# Changing a nanobody against Blumeria hordei thioredoxin

The target was thioredoxin from Blumeria hordei: MVIHTITSLDGYRELVRNHERVVVQFTADWCGPCKTIAPKLQELSEEFKNIHFTSANVDHSLDLCAEFNIKSIPSFIAVKNGNKNGHIVGGSYSSLRQIIEDLARP

The starting nanobody, numbered sequentially along its chain, was: QVQLQESGGGLVQAGGSLRLSCAVSGITGIPHGEYWYRQAPGKQRELVAIIKRSGRITYADSAKGRFTISRDNTKNTVYLQMDNLKPEDTAVYYCNAARDYDLYWGQGTQVTVSS

Folding the sequences together gives this model.
């Protein structure tokens, strides 16, 4: 498991500058659906090692939420070469897997 | 629809006090979390205080000892009492809430602290 924490927009910008493929999960401790999807995100992080998996806790990262217009959680953003490659809202594993498979393509 | 409306901002001399209010409408029950953030000119938004539905309160280091967050459940209103204000506290203050996995942002209220 390596799900890295992002706490700011500056931290996000540094990550996408240094990593070709990034996934950001927007989450919170009080979010039941976020907890339900978490084990599957962990499994994906072990399967797709060319992707940098990250987490942003909305209690502490509203500037990042505002940047991506995140209106609900869980939400996931896929970023490839610093560009938004995908965006899903909700805790659907099949949707999450699809966006991650797309992100992983050369 | 859910709306958050901040009020109580204004101009105050250093050492003074202000009480900000955030009225929450269009929501039933108590949100999972309610937040005060602020944004000074040229800076990113920063957390000031959190009050959770459980009653748990967290303050940023810059607010500890000077600011107090509270909630009136009968009015669905969150307050930020700001005492011993300093010019560094000058910012737009934003109220935010989280309910049913949705996030809501207020429009902000200006606080200006002069020397």
């Amino acid at each position: 498991m390596v799900i890295h924490t992002i706490t700011s927009l500056d931290g996000y910008r540094e990550l996408v500058r240094n990593h070709e493929r990034v996934v950001v999960q927007f989450t919170a401790d009080w979010c039941g659906p976020c907890k339900t999807i978490a084990p599957k995100l962990q499994e994906l992080s072990e399967e797709f090692k060319n992707i940098h998996f990250t987490s942003a806790n909305v209690d502490h990262s509203l500037d990042l939420c505002a940047e991506f217009n995140i209106k609900s959680i869980p939400s996931f953003i896929a970023v490839k070469n610093g560009n938004k490659n995908g965006h899903i809202v909700g805790g659907s594993y099949s949707s999450l897997r699809q966006i991650i498979e797309d992100l992983a393509r050369p | 629809q859910v709306q958050l409306q901040e009020s109580g901002g204004g101009l105050v001399q250093a050492g003074g006090s202000l009480r900000l209010s955030c009225a929450v409408s269009g929501i039933t029950g108590i949100p999972h979390g309610e937040y005060w953030y602020r944004q000074a000119p040229g800076k990113q938004r920063e957390l000031v205080a959190i009050i959770k539905r459980s009653g748990r309160i967290t303050y940023a280091d810059s607010a500890k000892g000077r600011f107090t967050i509270s909630r009136d459940n009968t009015k669905n209103t969150v307050y930020l009492q700001m005492d011993n204000l300093k010019p560094e506290d000058t910012a737009v203050y934003y109220c935010n809430a989280a309910r049913d996995y949705d996030l809501y942002w207020g429009q902000g209220t200006q606080v200006t602290v002069s020397s």

All structures and binding effects here were predicted by computer, not measured in a laboratory.

## 1. G33→A and D102→I

The variant with G33→A in CDR1 and D102→I in CDR3 was predicted to bind better than the starting nanobody, and became the working design. Alanine brushed the target's W30 and D59, where glycine had made no lasting contact. Isoleucine, like the aspartate before it, only grazed target K71 and S72.

Elsewhere, binder Y35 gained contact with target L62, binder Y37 hydrogen-bonded to that leucine's backbone, and binder Q44 reached target L9, while binder L103 lost contact with W30. Neither change could be credited alone.

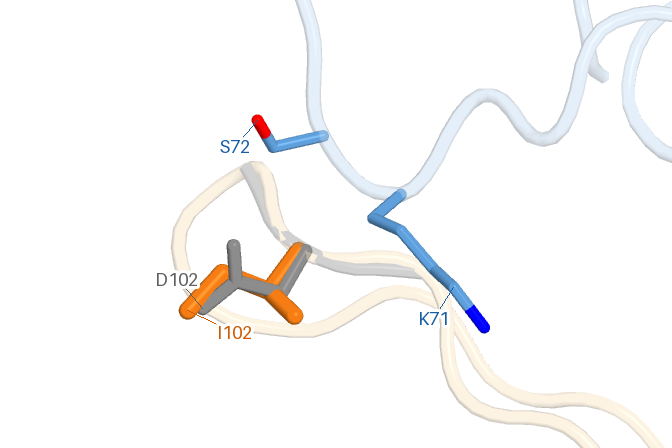
D102→I beside target K71 and S72, with the old side chain gray, the new one orange and target residues blue. Throughout, dashed lines are the polar contacts of just the one model drawn; the description keeps to bonds found in a majority of the models.

## 2. T58→V and L103→V

With T58→V in CDR2 and L103→V in CDR3, the modelled nanobody behaved as a severely compromised binder. T58 had only skimmed target H60, but L103 had rested against target V58 and K71 and shared a backbone hydrogen bond with K71. No reliable bound structure emerged to show what the valines did.

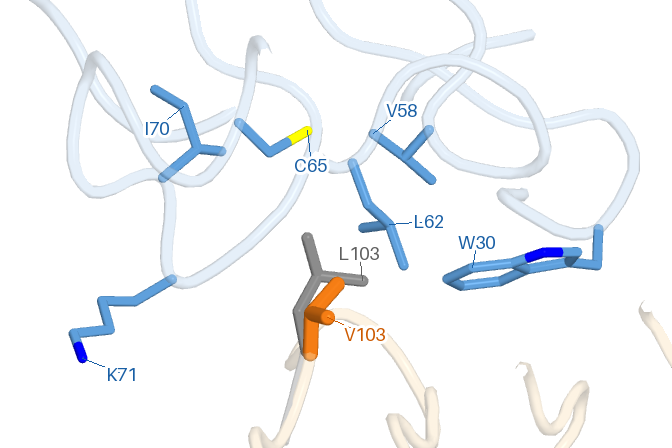
L103→V among target W30, V58, L62 and K71.

## 3. K52→R and Y101→W

The predicted affinity with K52→R in CDR2 and Y101→W in CDR3 came out behind the working design's. Arginine kept lysine's salt bridge to target D59. Tryptophan kept tyrosine's contacts with target W30, C31, P33 and I73, including the backbone hydrogen bond to I73. These unchanged contacts did not explain the decline.

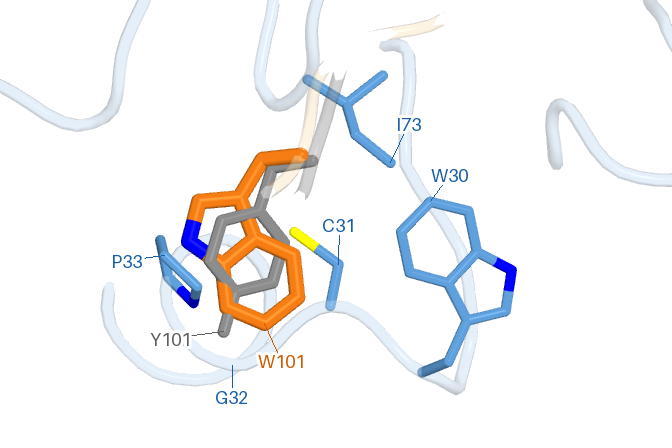
Y101→W beside target W30, C31, P33 and I73.

## 4. A98→G and Y101→N

The CDR3 mutant with A98→G and Y101→N was expected to bind more avidly than the working design, and both changes were kept. Glycine gave up most of alanine's contact with target W30. Asparagine lost the tyrosine's packing but preserved the backbone hydrogen bond to target I73.

Meanwhile, binder L103 regained W30 and stopped packing against target K71. Removing alanine's methyl group may have made room for that shift, though the changes were not tested separately.

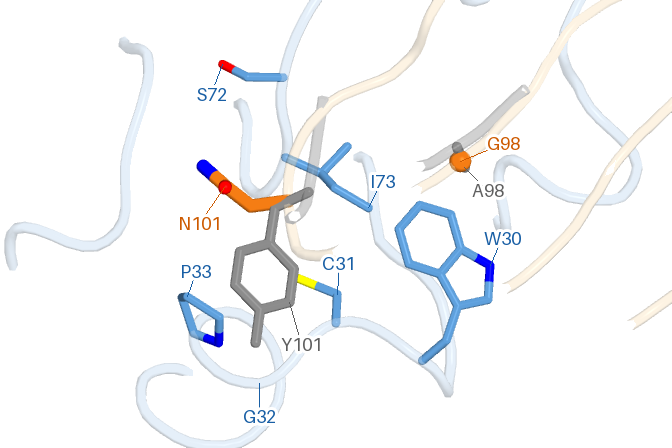
Y101→N and A98→G near target W30, P33 and I73.

## 5. Y35→F

The computed binding outlook for Y35→F in CDR1 was negative. Phenylalanine still lay against target D59 but, lacking a hydroxyl, could not hydrogen-bond to it. Its contact with target L62 also disappeared, as did binder Q44's with target L9. The hydroxyl probably both satisfied the aspartate and held the ring in position.

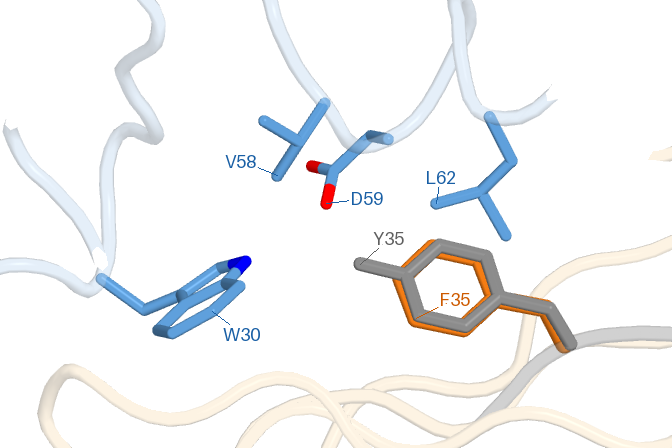
Y35→F beside target W30, V58, D59 and L62.

## 6. I50→V and D100→S

For I50→V in CDR2 with D100→S in CDR3, the binding prediction was unfavorable. Valine, one carbon shorter, scarcely reached target D59, which isoleucine had pressed against. Binder Y37 also lost a hydrogen bond to the backbone of target S61. Position 100 stayed at the fringe of target W30 and C31, so the shortening at 50 was the likelier, though unproven, cause.

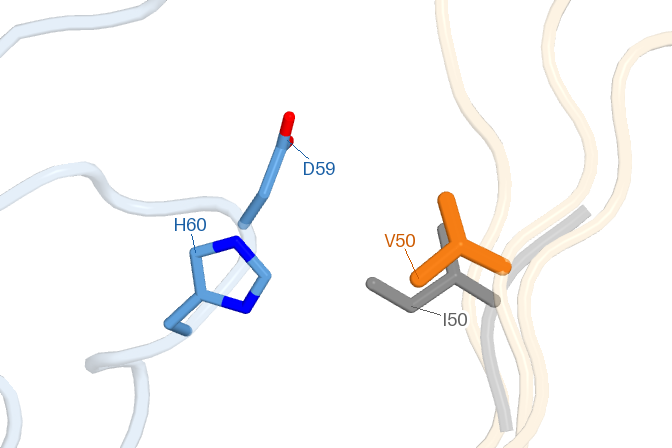
I50→V next to target D59 and H60.

## 7. L103→K

The L103→K variant was predicted to be a far worse binder than the working design, and could not be placed reliably on the target. Leucine had nestled against target W30 and V58 while its backbone bonded to target K71. Burying a charged amine among those nonpolar side chains would probably be costly.

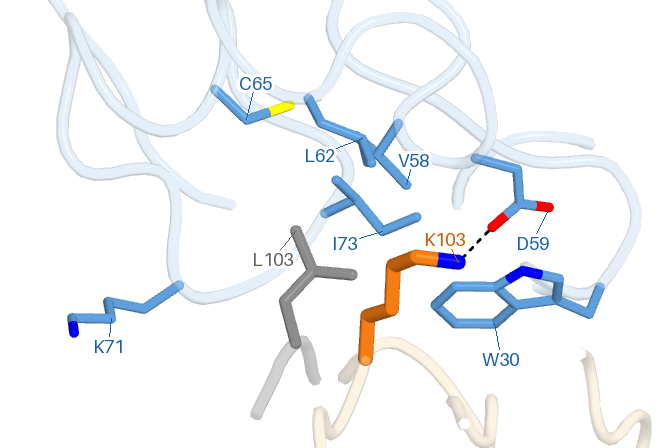
L103→K among target W30, V58, L62 and K71.

## 8. L103→W

Variant L103→W behaved as a badly compromised binder in the prediction, with no dependable complex. Tryptophan is hydrophobic too, but much larger and more rigid than leucine. The space beside target W30 and V58 apparently demanded a particular shape as well as nonpolar chemistry.

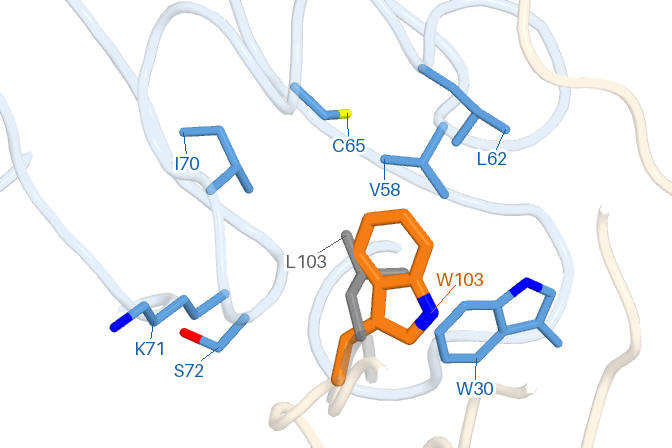
L103→W among target W30, V58, C65 and I70.

## 9. Y35→F and L103→T

The computed affinity with Y35→F and L103→T fell far behind the working design's, and the binding geometry was uncertain. Phenylalanine removed the hydroxyl that bonded to target D59, already a setback alone. Threonine plausibly added to the damage by offering target W30 and V58 a shorter, more polar partner.

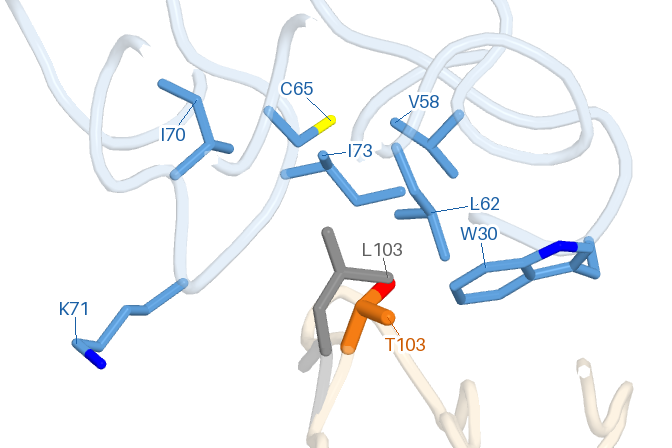
L103→T, laid onto the earlier design's pose, near target W30, V58 and K71.

## 10. L103→V

On its own, the L103→V mutant was expected to bind less avidly than the working design. Valine held on to target W30 and the backbone bond with K71, but no longer reached V58. Binder N101 gained a backbone hydrogen bond to target S72, while binder Y37 lost its bond to target S61. Valine seemed to have suitable chemistry but too little reach.

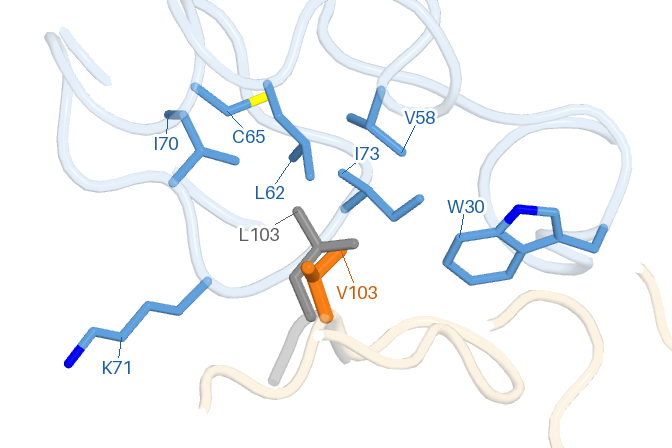
L103→V beside target W30, V58, C65 and K71.

## 11. G98→N

The predicted outlook for G98→N was strongly negative. Glycine had sat at the edge of target W30, and the asparagine variant gave no trustworthy bound arrangement. A larger, polar side chain may have crowded that spot or altered the shape of CDR3.

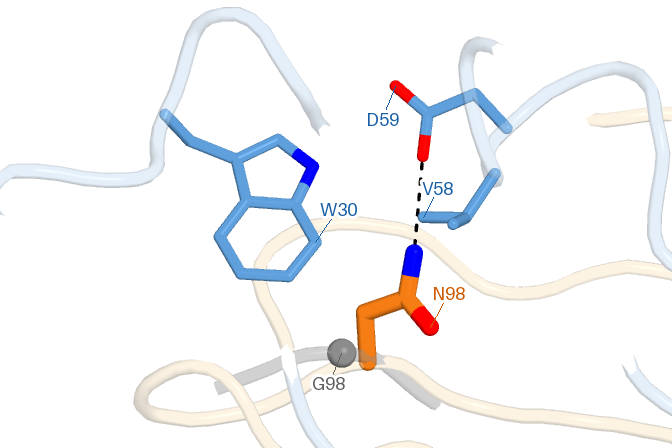
G98→N near target W30, V58 and D59.

## 12. R99→K

R99→K in CDR3 received a favorable binding prediction and joined the working design. Both side chains are positively charged, and either residue made only glancing contact with target W30. The contacts offered no explanation for the gain.

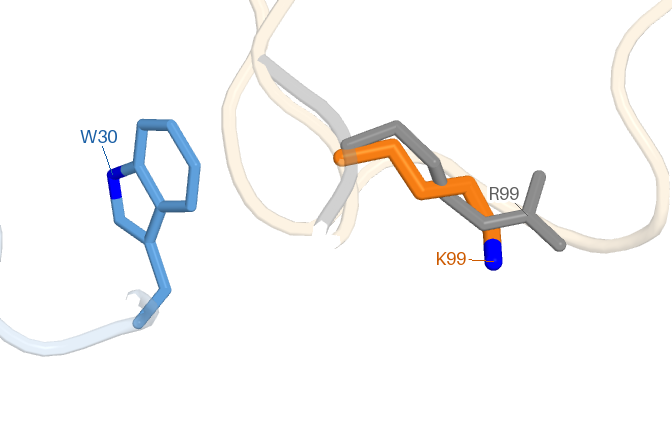
R99→K near target W30.

## 13. I50→V and G98→N

The variant combining I50→V and G98→N was modelled as a far worse binder than the working design, with no convincing placement on the target. It shortened the side chain that met target D59 and added bulk near target W30. Given trial 11, the asparagine could have been enough to cause the drop.

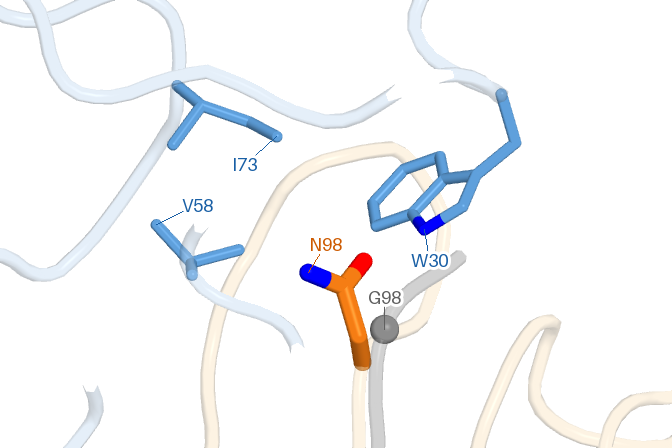
G98→N beside target W30, V58 and I73.

## 14. N101→Y and L103→E

With N101→Y and L103→E, the nanobody behaved as a greatly weakened binder in the prediction, and no credible complex formed. These positions had supplied backbone bonds to target I73 and K71. Earlier designs had accommodated tyrosine at 101, so suspicion fell on glutamate, which put a charge where leucine had met target W30 and V58.

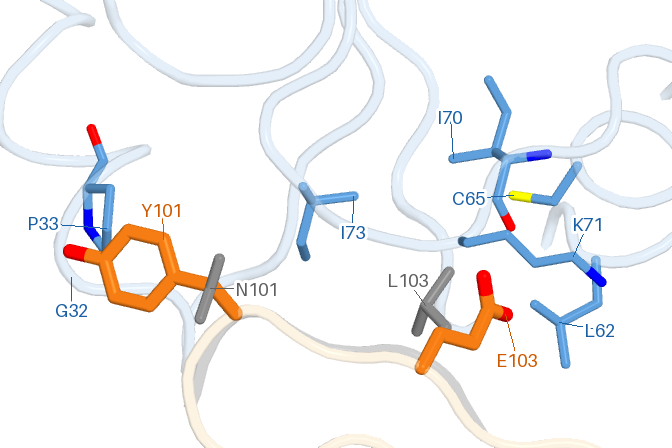
L103→E and N101→Y, laid onto the earlier design's pose, near target P33, L62, K71 and I73.

## 15. G98→S

The predicted affinity of G98→S came out far behind the working design's. Yet serine made closer contact with target W30, binder N101 settled against target I73, and binder L103 added packing with target C65 and K71. Those gains did not explain the loss. As with asparagine, a polar side chain may have been a poor fit in this part of the loop.

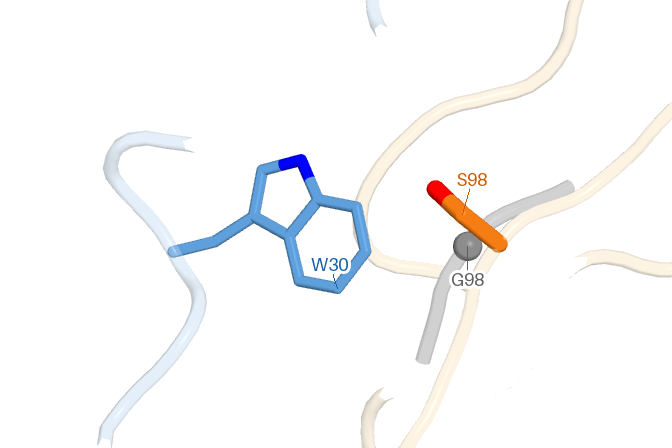
G98→S beside target W30.

## 16. H32→D

The H32→D mutant in CDR1 was expected to bind more avidly than the working design, and was carried forward. Aspartate lay against target W30 just as histidine had. The smaller size or negative charge may have helped, but no new contact accounted for the improvement.

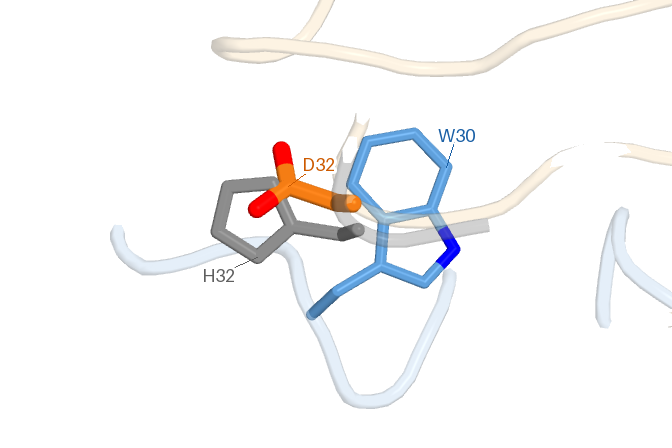
H32→D next to target W30.

## 17. D32→E and T58→E

The computed outlook for D32→E with T58→E was positive, and both were kept. Binder E32 preserved the negative charge and the contact with target W30. In CDR2, where threonine had made no steady contact, the longer E58 leaned on target H60 and hydrogen-bonded to it. Binder N101 also gained packing with target I73, and binder L103 with target C65. Reaching H60 was a plausible source of the gain, although neither change was isolated.

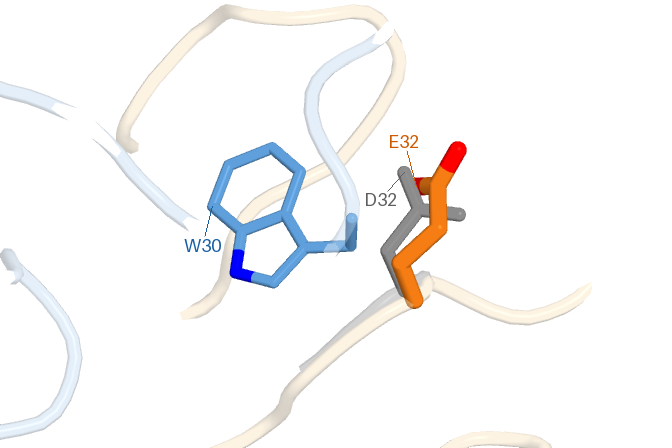
D32→E beside target W30.

## The resulting design

The best design overall came from trial 17 and carried H32→E, G33→A, T58→E, A98→G, R99→K, Y101→N and D102→I. It was predicted to bind far better than the start, with a confidently modelled interface.

Its sequence was: QVQLQESGGGLVQAGGSLRLSCAVSGITGIPEAEYWYRQAPGKQRELVAIIKRSGRIEYADSAKGRFTISRDNTKNTVYLQMDNLKPEDTAVYYCNAGKDNILYWGQGTQVTVSS

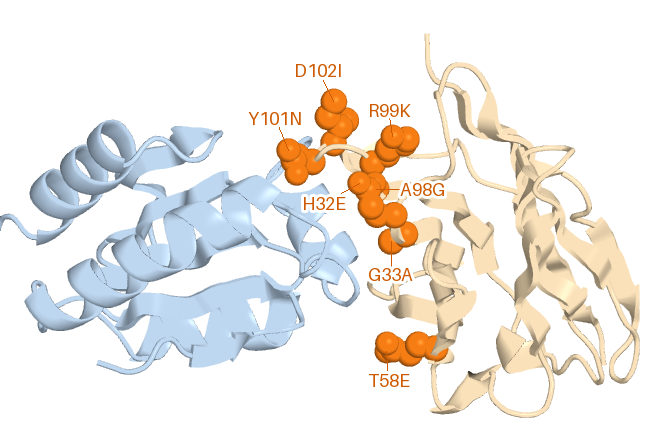
The whole final complex, with the target pale blue, the binder pale orange and side chains that differ from the start as orange spheres.

## What this target wants from a binder

The predictions favored leucine at binder position 103, fitted against target W30, V58 and C65, with the backbones of 101 and 103 bonded to target I73 and K71. An aromatic ring at 101 was dispensable, at least alongside glycine at 98.

Around target D59, they favored the binder's Y35 hydroxyl, K52 salt bridge and I50 packing. The framework took part too, though it was never varied: binder Y37 bonded to the target backbone at D59, S61 and L62, binder Q44 bonded to target D10, and binder W105 covered target L62, C65 and A66. An acidic residue suited position 32, and glutamate at 58 offered a partner for target H60.

The predictions argued against charged, bulky or shorter replacements for L103, serine or asparagine at 98, and removing the hydroxyl at 35. The paired changes at 52 and 101 and at 50 and 100 were also disfavored.